# Fitting a nanobody to a helical, arginine-rich surface

How do you grip a surface that mixes small nonpolar side chains with long, positively charged ones? Alanines and prolines offer little to wrap around, while arginines are flexible and costly to pull out of water. That was the problem posed by a largely helical site on the CMP/dCMP-type deaminase domain-containing protein of Streptomyces longispororuber.

The target: MTPVFCTRRRFLSVASSVASSAVAVPSATGSAPSDERPDGQWWTGPWPTGLRAAAVRAMPAAVAYARSGRWPFGAVLVAADSGEVVAGAANTVQDEDPTAHAEMNVLRSATARGLSMARHVVVSTAEPCPMCAGALLWAGVRAVVFGTSSARIAALGVPQIALPFETVARHSTLGPHPAVGGGVRTDLTDPLYRAMARRRRRGRAG

The starting binder, a 114-residue nanobody: QVQLQESGGGLVQAGGSLRLSCAASGSLSSPPEMGWYRQAPGKQREFVAISENDEIFYAGSVKGRFTISRDNAKNTVYLQMNSLEPEDTAVYYCNVYYNDDNYWGQGTQVTVSA

Co-folded model of the target and the binder:
């Protein structure tokens, strides 16, 4: 494997004359998906018919996995062909290594079973952190769906690496980028993180 | 407040069957999410099965062998466990999720001998 050599060039600032005419910009109403995350679910990329609905239906299973451990993070794997949940895992960092996030555990389990990640959707109770985002991109998952955003969890007072999944994905030069869904079933996932935040506040006070 | 009472555990030979039940009592204004978890010695508690709004999900290790069902009139959830294996040996916990809180039973021991 040849090492990648990165050479940085500094731009020399060149003062240039400012154009003297103002041009009225037409009112364009089309916006790219906003960095603001509105209430409710949002989607990027193309989706096969019915697969978004299958991912939405799978969130309760991810939440069930999240309840297995002290850290309320769960993930499931949905087969793109059938829409069925075929694997799932909880966060196990308390019993295993500090990288044993739910997404990591799902990927390791699925790989051990010989499943093709390119034909599966990962549905997570929370936005994948940058570690898990990198792992999902290397695995070539068909799509990533999450409930509660990292920014929302951080705003509740739970420490996060709050770099959005899509920011990590945009820096990837790997194969096709996954489709993304966010804000999915936050009626089910937000309570997990509100409860976690309450427990942390009680622990700090004690 | 929700209270849970589990029953049906015991000792069984590999290949055998057991049926667990869990009755929820207390103020429940709508059918709660009800499910089963298990914990083997030295392991984290793991998901087994849930029933929510007519949706049923199983952990992959039990799918096809275990069946969850419920009786909403009695607020009772059941787990029919068939084709039991020694790896199914654990304390089985009932779980109810209601009003942003999880309620857990005291657990019932299931032991599967070779």
């Amino acid at each position: 494997m040849t090492p990648v050599f990165c050479t940085r060039r500094r731009f020399l600032s060149v003062a240039s004359s400012v154009a003297s005419s103002a041009v009225a910009v037409p009112s364009a109403t089309g916006s790219a998906p906003s960095d603001e995350r509105p209430d409710g679910q949002w989607w990027t990329g193309p989706w096969p018919t019915g697969l978004r609905a299958a991912a939405v239906r799978a969130m309760p299973a991810a939440v069930a996995y999240a309840r297995s451990g002290r850290w309320p993070f769960g993930a499931v794997l949905v087969a793109a062909d059938s829409g069925e949940v075929v694997a799932g895992a909880a966060n196990t960092v308390q019993d295993e290594d500090p990288t044993a996030h739910a997404e990591m555990n799902v990927l390791r389990s699925a790989t051990a079973r010989g499943l093709s990640m390119a034909r599966h959707v990962v549905v997570s109770t929370a936005e994948p952190c940058p570690m898990c985002a990198g792992a999902l991109l290397w695995a070539g998952v068909r799509a990533v769906v999450f409930g509660t955003s990292s920014a929302r969890i951080a705003a509740l007072g739970v420490p996060q690496i709050a770099l959005p999944f899509e920011t990590v994905a945009r820096h990837s030069t790997l194969g096709p980028h996954p489709a993304v869904g966010g804000g999915v079933r936050t009626d089910l996932t937000d309570p997990l993180y509100r409860a976690m935040a309450r427990r942390r506040r009680r622990g700090r006070a004690g | 407040q929700v209270q849970l009472q589990e029953s049906g555990g015991g000792l069984v030979q590999a290949g055998g069957s057991l049926r667990l039940s869990c009755a929820a009592s207390g103020s429940l204004s709508s059918p709660p999410e009800m499910g089963w978890y298990r914990q083997a010695p030295g392991k984290q508690r793991e998901f087994v099965a849930i029933s929510e709004n007519d949706e049923i999900f199983y952990a992959g290790s039990v799918k096809g062998r275990f069946t969850i069902s419920r009786d909403n009139a009695k607020n009772t959830v059941y787990l029919q466990m068939n084709s039991l294996e020694p790896e199914d040996t654990a304390v089985y916990y009932c779980n109810v999720y209601y009003n942003d809180d999880n309620y857990w039973g005291q657990g019932t021991q299931v032991t599967v001998s070779a």

All structures, and every verdict on whether an edit helped, hurt or preserved binding, were computed rather than measured. Numbering runs sequentially along each chain and follows no antibody scheme.

In the starting model, the binder's framework residues Y37 and F47 joined I50 of CDR2 around target A64, while binder F57 lay against target A61 and V85. Binder E33 and D100 formed salt bridges with target R67 and R194, respectively. A script made each variant by editing the best binder so far, called the parent sequence here.

## 1. Y97E

With Y97E, binding was expected to fall far below that of the parent sequence. The CDR3 tyrosine had rested against target R67. Glutamate could in principle pair with that arginine, but no reliable complex emerged, suggesting that charge could not stand in for the ring's packing.

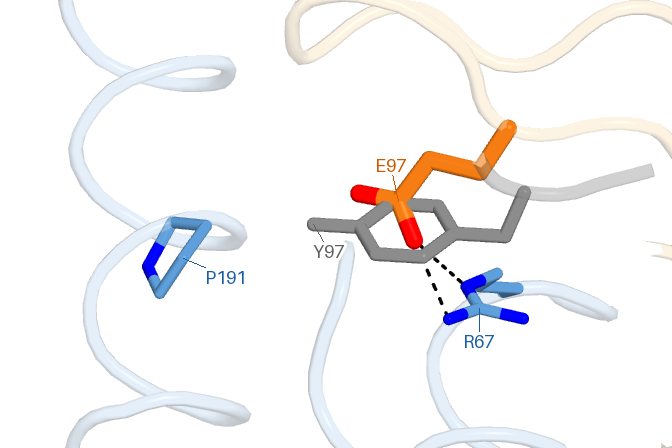
Y97E near target R67 and P191, with the old side chain in gray, the new one in orange and target residues in blue. Throughout, dashed lines are the polar contacts of just the one model drawn; a bond that most other predictions lack is treated as absent in the text.

## 2. D101Y

In the modelled complex, D101Y bound less favorably than the parent sequence. The CDR3 aspartate had only grazed target R198, yet with tyrosine the binder's placement became uncertain. Even a loosely held negative charge may have been useful near that arginine.

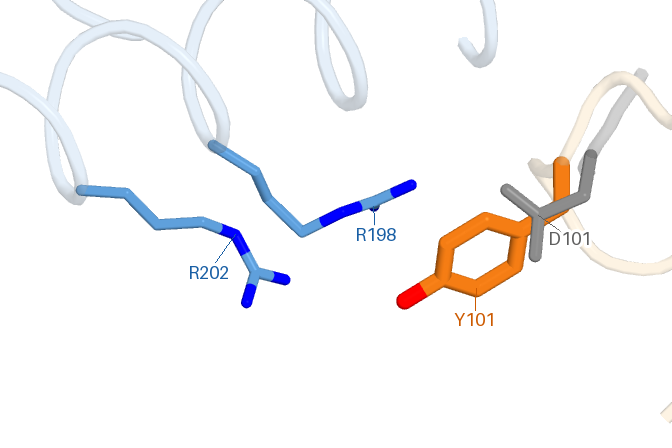
D101Y beside target R198 and R202.

## 3. A59S+Y97I

I read A59S+Y97I as a large predicted loss. Binder A59 in CDR2 had brushed target Y65, and binder Y97 had leaned on target R67. The variant found no dependable binding position. Trading a flat ring for a branched side chain may have hurt, but the serine's effect could not be separated out.

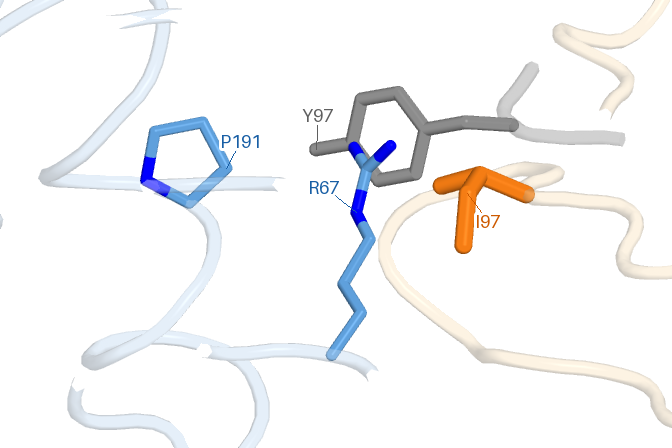
Y97I with target R67 and P191.

## 4. E33Y

Predicted binding after E33Y: sharply reduced. The edit removed the CDR1 carboxylate that had paired with target R67, and no convincing arrangement replaced the old one. Either the lost charge or the bulk of the ring could have been responsible.

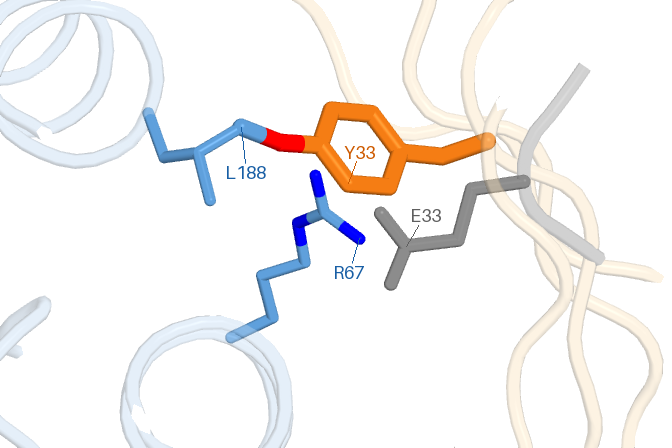
E33Y near target R67 and L188.

## 5. Y97W+D101V

The binder bearing Y97W+D101V was predicted to stick far worse than the parent sequence. These CDR3 edits enlarged the ring beside target R67 and removed the acid near target R198. With no trustworthy structure, the cause stayed open, though keeping position 97 aromatic was evidently not enough.

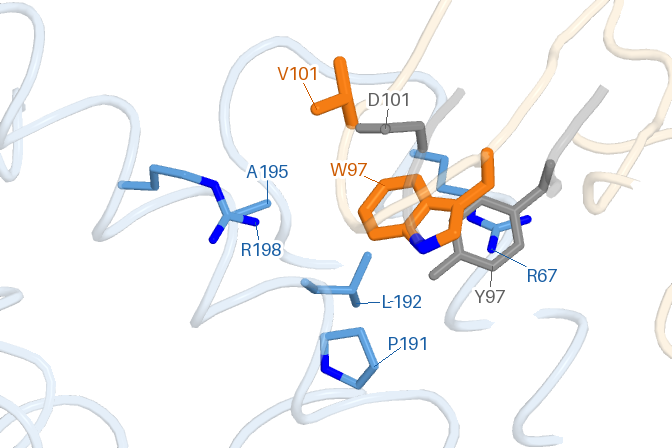
Y97W+D101V among target R67, P191, L192, A195 and R198.

## 6. E33D+F57G+N95D+D101L

With E33D+F57G+N95D+D101L, binding was expected to drop steeply. Glycine deleted the binder ring that had covered target A61 and V85. The other edits shortened the acid paired with target R67, added an acid nearby and removed the charge near target R198. The variant could not be placed reliably, and the missing ring was only one suspect.

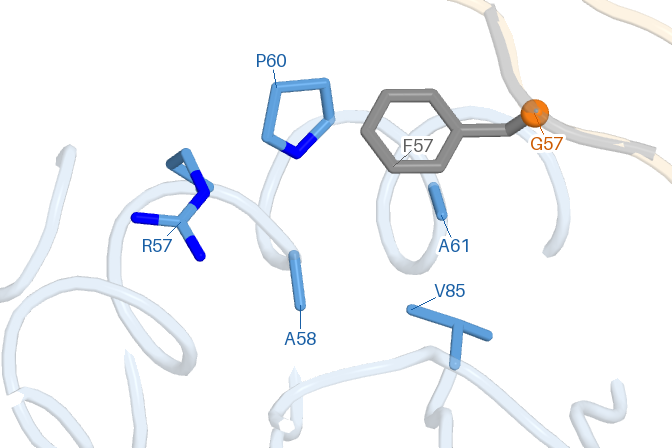
F57G with target R57, A58, P60, A61 and V85, the variant laid onto the earlier design's pose.

## 7. E52D

In the computed complex, E52D bound more favorably and became the parent sequence. Shortening this CDR2 acid kept its charge but reduced its packing against target P60 to a glancing touch. Elsewhere, binder Q44 gained a backbone hydrogen bond to target D95. The weaker local contact did not explain the gain, though a small shift of the whole binder might.

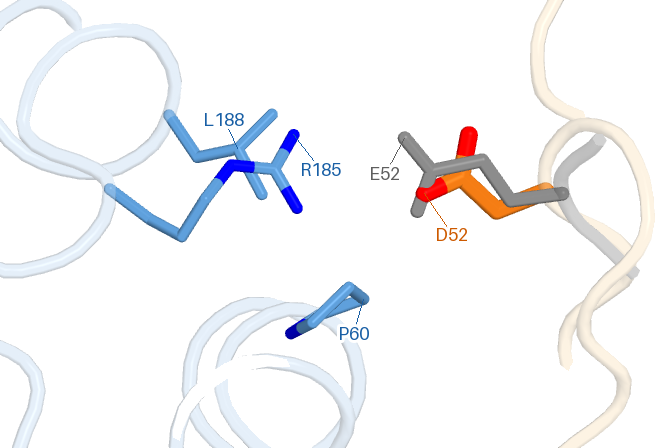
E52D beside target P60, R185 and L188.

## 8. D54E+E55N

D54E+E55N came out as a predicted gain, and both edits were carried forward. In CDR2, position 54 had no lasting target contact before or after, and position 55 gave up a faint one with target R57. The pair removed a negative charge, but the contacts offered no explanation for the improvement.

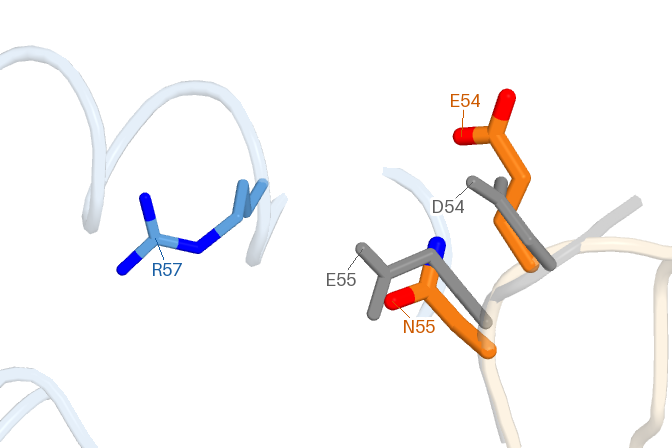
D54E+E55N with target R57.

## 9. E33D+I50V+I56K+N95E

Predicted binding after E33D+I50V+I56K+N95E: improved, making this the parent sequence. The salt bridge to target R67 changed hands, as the shortened binder D33 nearly let go and E95 in CDR3 took hold. Binder V50 still sat against target A64, and position 56 stayed off the interface.

Binder D100 also gained a backbone hydrogen bond to target R198, while binder F47 lost its own to target S68. No single edit could be credited.

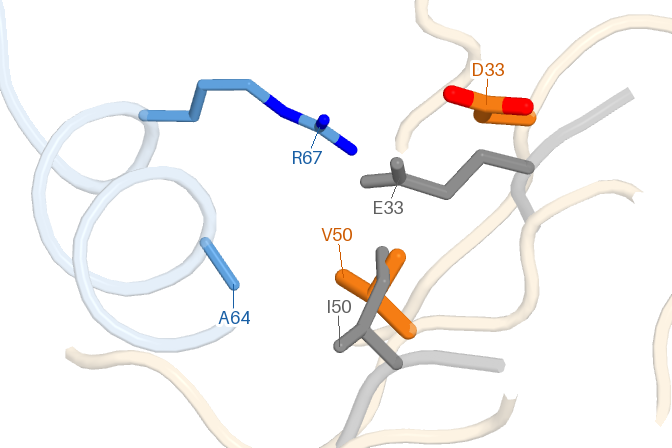
I50V and E33D near target A64 and R67.

## 10. V50Y+D101T

The binder bearing V50Y+D101T was predicted to hold on far worse than the parent sequence. Tyrosine still met target A64, as binder Y37 now did, but threonine lost the aspartate's light contacts with target R198, R199 and R202. Binder D100's backbone bond to target R198 and binder Q44's packing on target Q94 also vanished. A looser CDR3 or an oversized residue 50 could account for the loss.

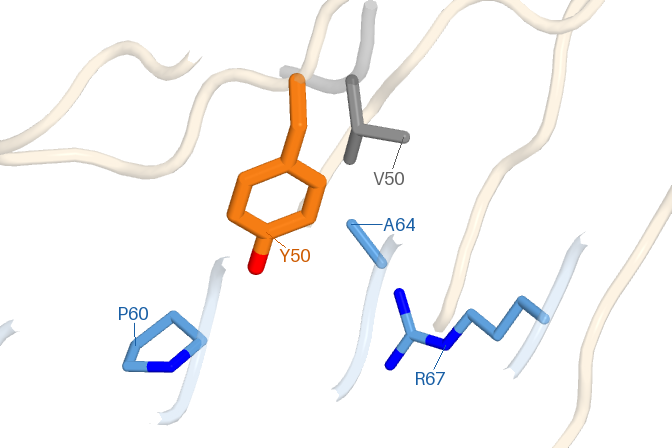
V50Y with target P60, A64 and R67.

## 11. D33L+D52E

With D33L+D52E, binding was expected to increase, and both edits were kept. Where binder D33 had skimmed target R67, leucine settled against the nonpolar target residues P60, V63 and L188. Binder D52 had by now no stable contact, whereas the longer glutamate reached target P60 and formed a salt bridge with R185.

Binder R45 and N55 gained hydrogen bonds to the backbones of target R67 and R57, respectively, while binder Q44 and F57 shed some packing. Plausibly, having binder E95 paired with target R67 had freed position 33 for a hydrophobic job.

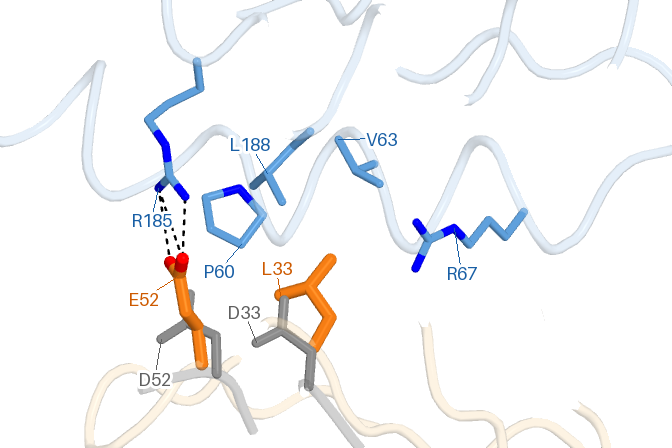
D33L+D52E with target P60, V63, R67, R185 and L188, the old binder laid onto the new pose.

## 12. E52L+N102S

In the models, E52L+N102S bound far less favorably than the parent sequence and had no well-defined position. Leucine could not keep the salt bridge to target R185, and serine shortened a CDR3 side chain that had lain against target R67. The lost charge pair seemed the likelier cause, although neither edit was tested alone.

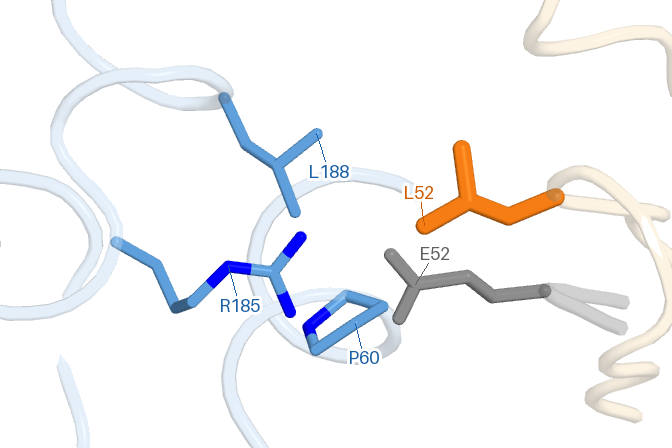
E52L beside target P60, R185 and L188.

## 13. Y97V

I read Y97V as a non-event for predicted binding, so the parent sequence stayed. Valine kept the tyrosine's contact with target R67 but not P191. Binder L33 slipped off target P60, and binder R45 lost its bond to the target R67 backbone. The remodelled interface apparently relied less on this tyrosine than the starting one had seemed to.

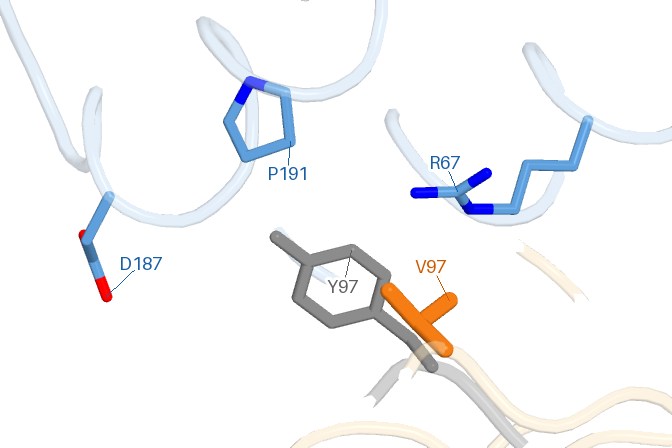
Y97V near target R67, D187 and P191.

## 14. Y97H

Predicted binding after Y97H: about unchanged, and tyrosine was retained. Histidine did the reverse of valine, holding target P191 and releasing R67, while binder L33 lost its packing against target P60 and L188. Neither of the tyrosine's contacts appeared indispensable by itself.

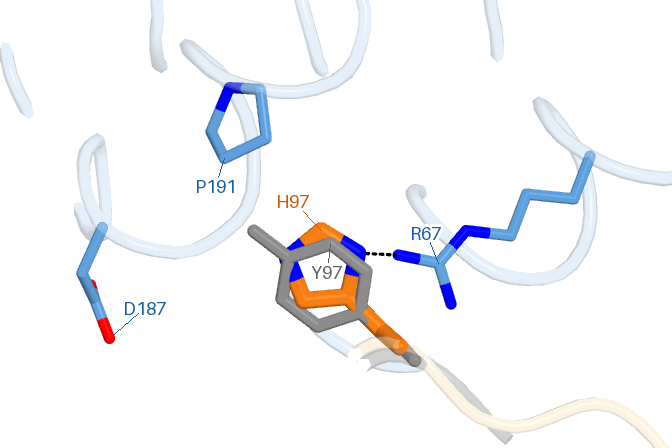
Y97H near target R67, D187 and P191.

## 15. P32K+N102S

The binder bearing P32K+N102S was predicted to stick better and became the parent sequence. In CDR1, proline had scarcely reached target L188, whereas lysine lay against it and hydrogen-bonded to the backbone of target D187. Lysine suits such a spot, with a greasy stem and a polar tip.

Binder S102 exchanged packing for a hydrogen bond to target R67, and binder Y97 gained packing on target L188 and a bond to its backbone. Serine's presence in an improved design also pointed to E52L as the trouble in variant 12.

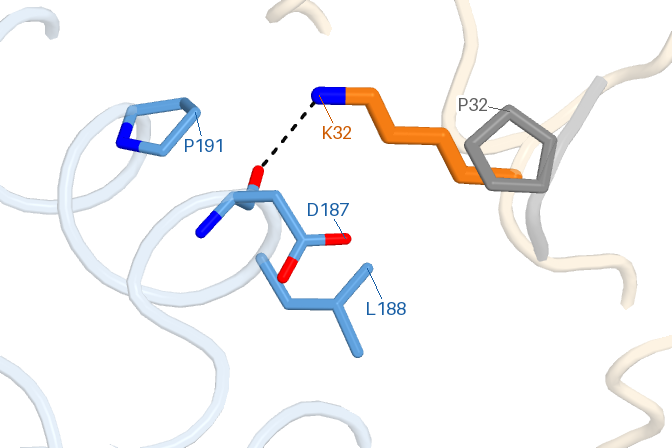
P32K with target D187, L188 and P191.

## 16. L33I+V50G+F57L+D100W

With L33I+V50G+F57L+D100W, binding was expected to fall far below the parent sequence's, and no credible complex formed. Every edit disturbed a working contact: binder L33 with target P60 and V63, V50 with target A64, F57 with target R57, A58, A61 and V85, and D100 with target P191 and R194. Thinner packing and a lost salt bridge may both have contributed.

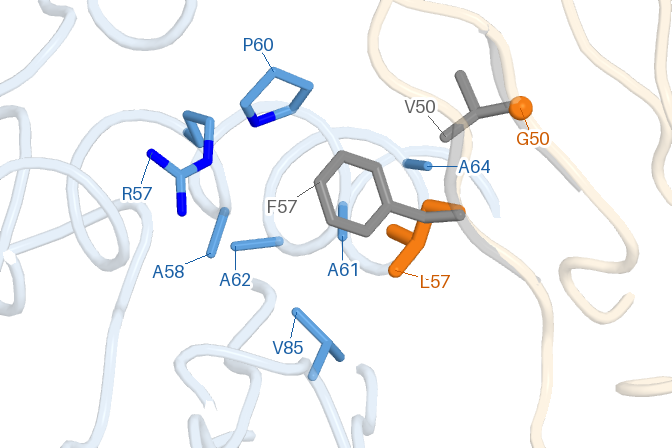
F57L and V50G with target R57, A58, P60, A61, A62, A64 and V85, the variant laid onto the earlier design's pose.

## 17. E52W+F57M

In the calculations, E52W+F57M bound much less favorably than the parent sequence, with no settled geometry. Tryptophan put neutral bulk where an acid had paired with target R185, and flexible methionine replaced the broad ring over target A61 and V85. Either change could have been costly.

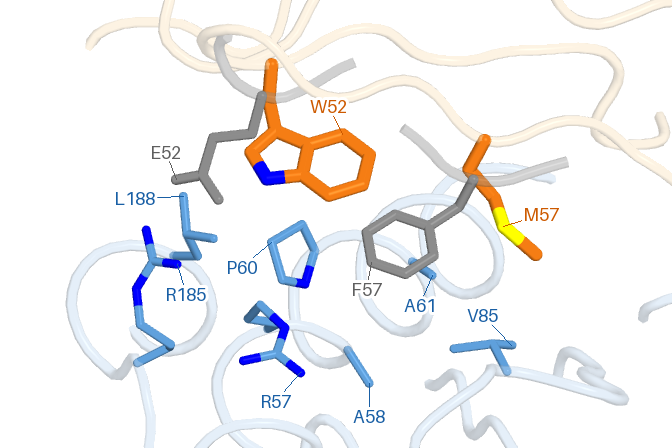
E52W+F57M among target R57, A58, P60, A61, V85, R185 and L188.

## 18. E95N

E95N came out roughly neutral for predicted binding and was not kept. Restoring asparagine reduced the salt bridge with target R67 to a passing contact, while binder L33 and Y97 lost packing on target P60 and V63, respectively. The bridge seemed dispensable here, perhaps because binder Y37 and S102 also engaged that arginine.

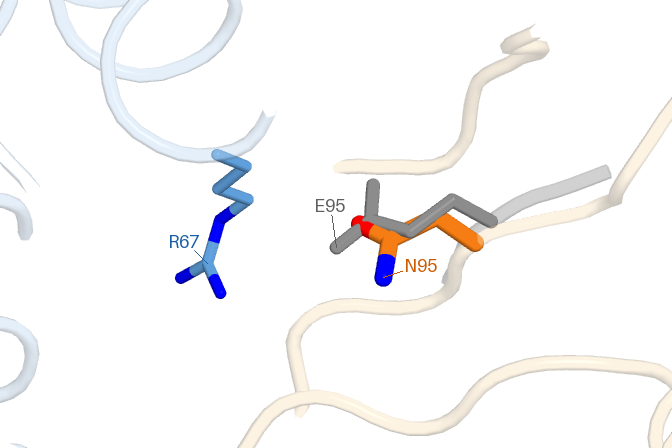
E95N beside target R67.

## What this target wants from a binder

The best design was variant 15, predicted to bind far better than the start and modelled with a confident interface. It carried P32K+E33L+I50V+D54E+E55N+I56K+N95E+N102S, with position 52 back at glutamate.

Its sequence: QVQLQESGGGLVQAGGSLRLSCAASGSLSSPKLMGWYRQAPGKQREFVAVSENENKFYAGSVKGRFTISRDNAKNTVYLQMNSLEPEDTAVYYCEVYYNDDSYWGQGTQVTVSA

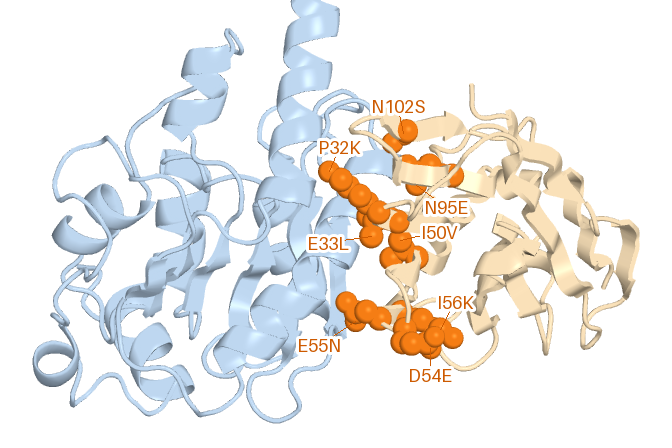
The whole final complex, with the target in pale blue, the binder in pale orange and side chains that differ from the start as orange spheres.

The predictions favored a nonpolar center: binder Y37, F47 and a compact V50 around target A64, leucine at 33 against target P60 and V63, and phenylalanine at 57 over target A61 and V85. Binder K32 and Y97 added packing and hydrogen bonds to the target backbone around L188, although valine or histidine had sufficed at 97 in an intermediate design.

Around that center, they favored acids facing arginines, with binder E52, D100 and D101 meeting target R185, R194 and R198, respectively. Target R67 took a hydrogen bond from binder S102 and an apparently optional salt bridge from binder E95.

They disfavored every variant that removed the acid at binder position 52, 100 or 101, replaced F57, or put glycine or tyrosine at 50. Most of those edits came in combinations, so they are best treated as risks to avoid, with their individual costs still uncertain.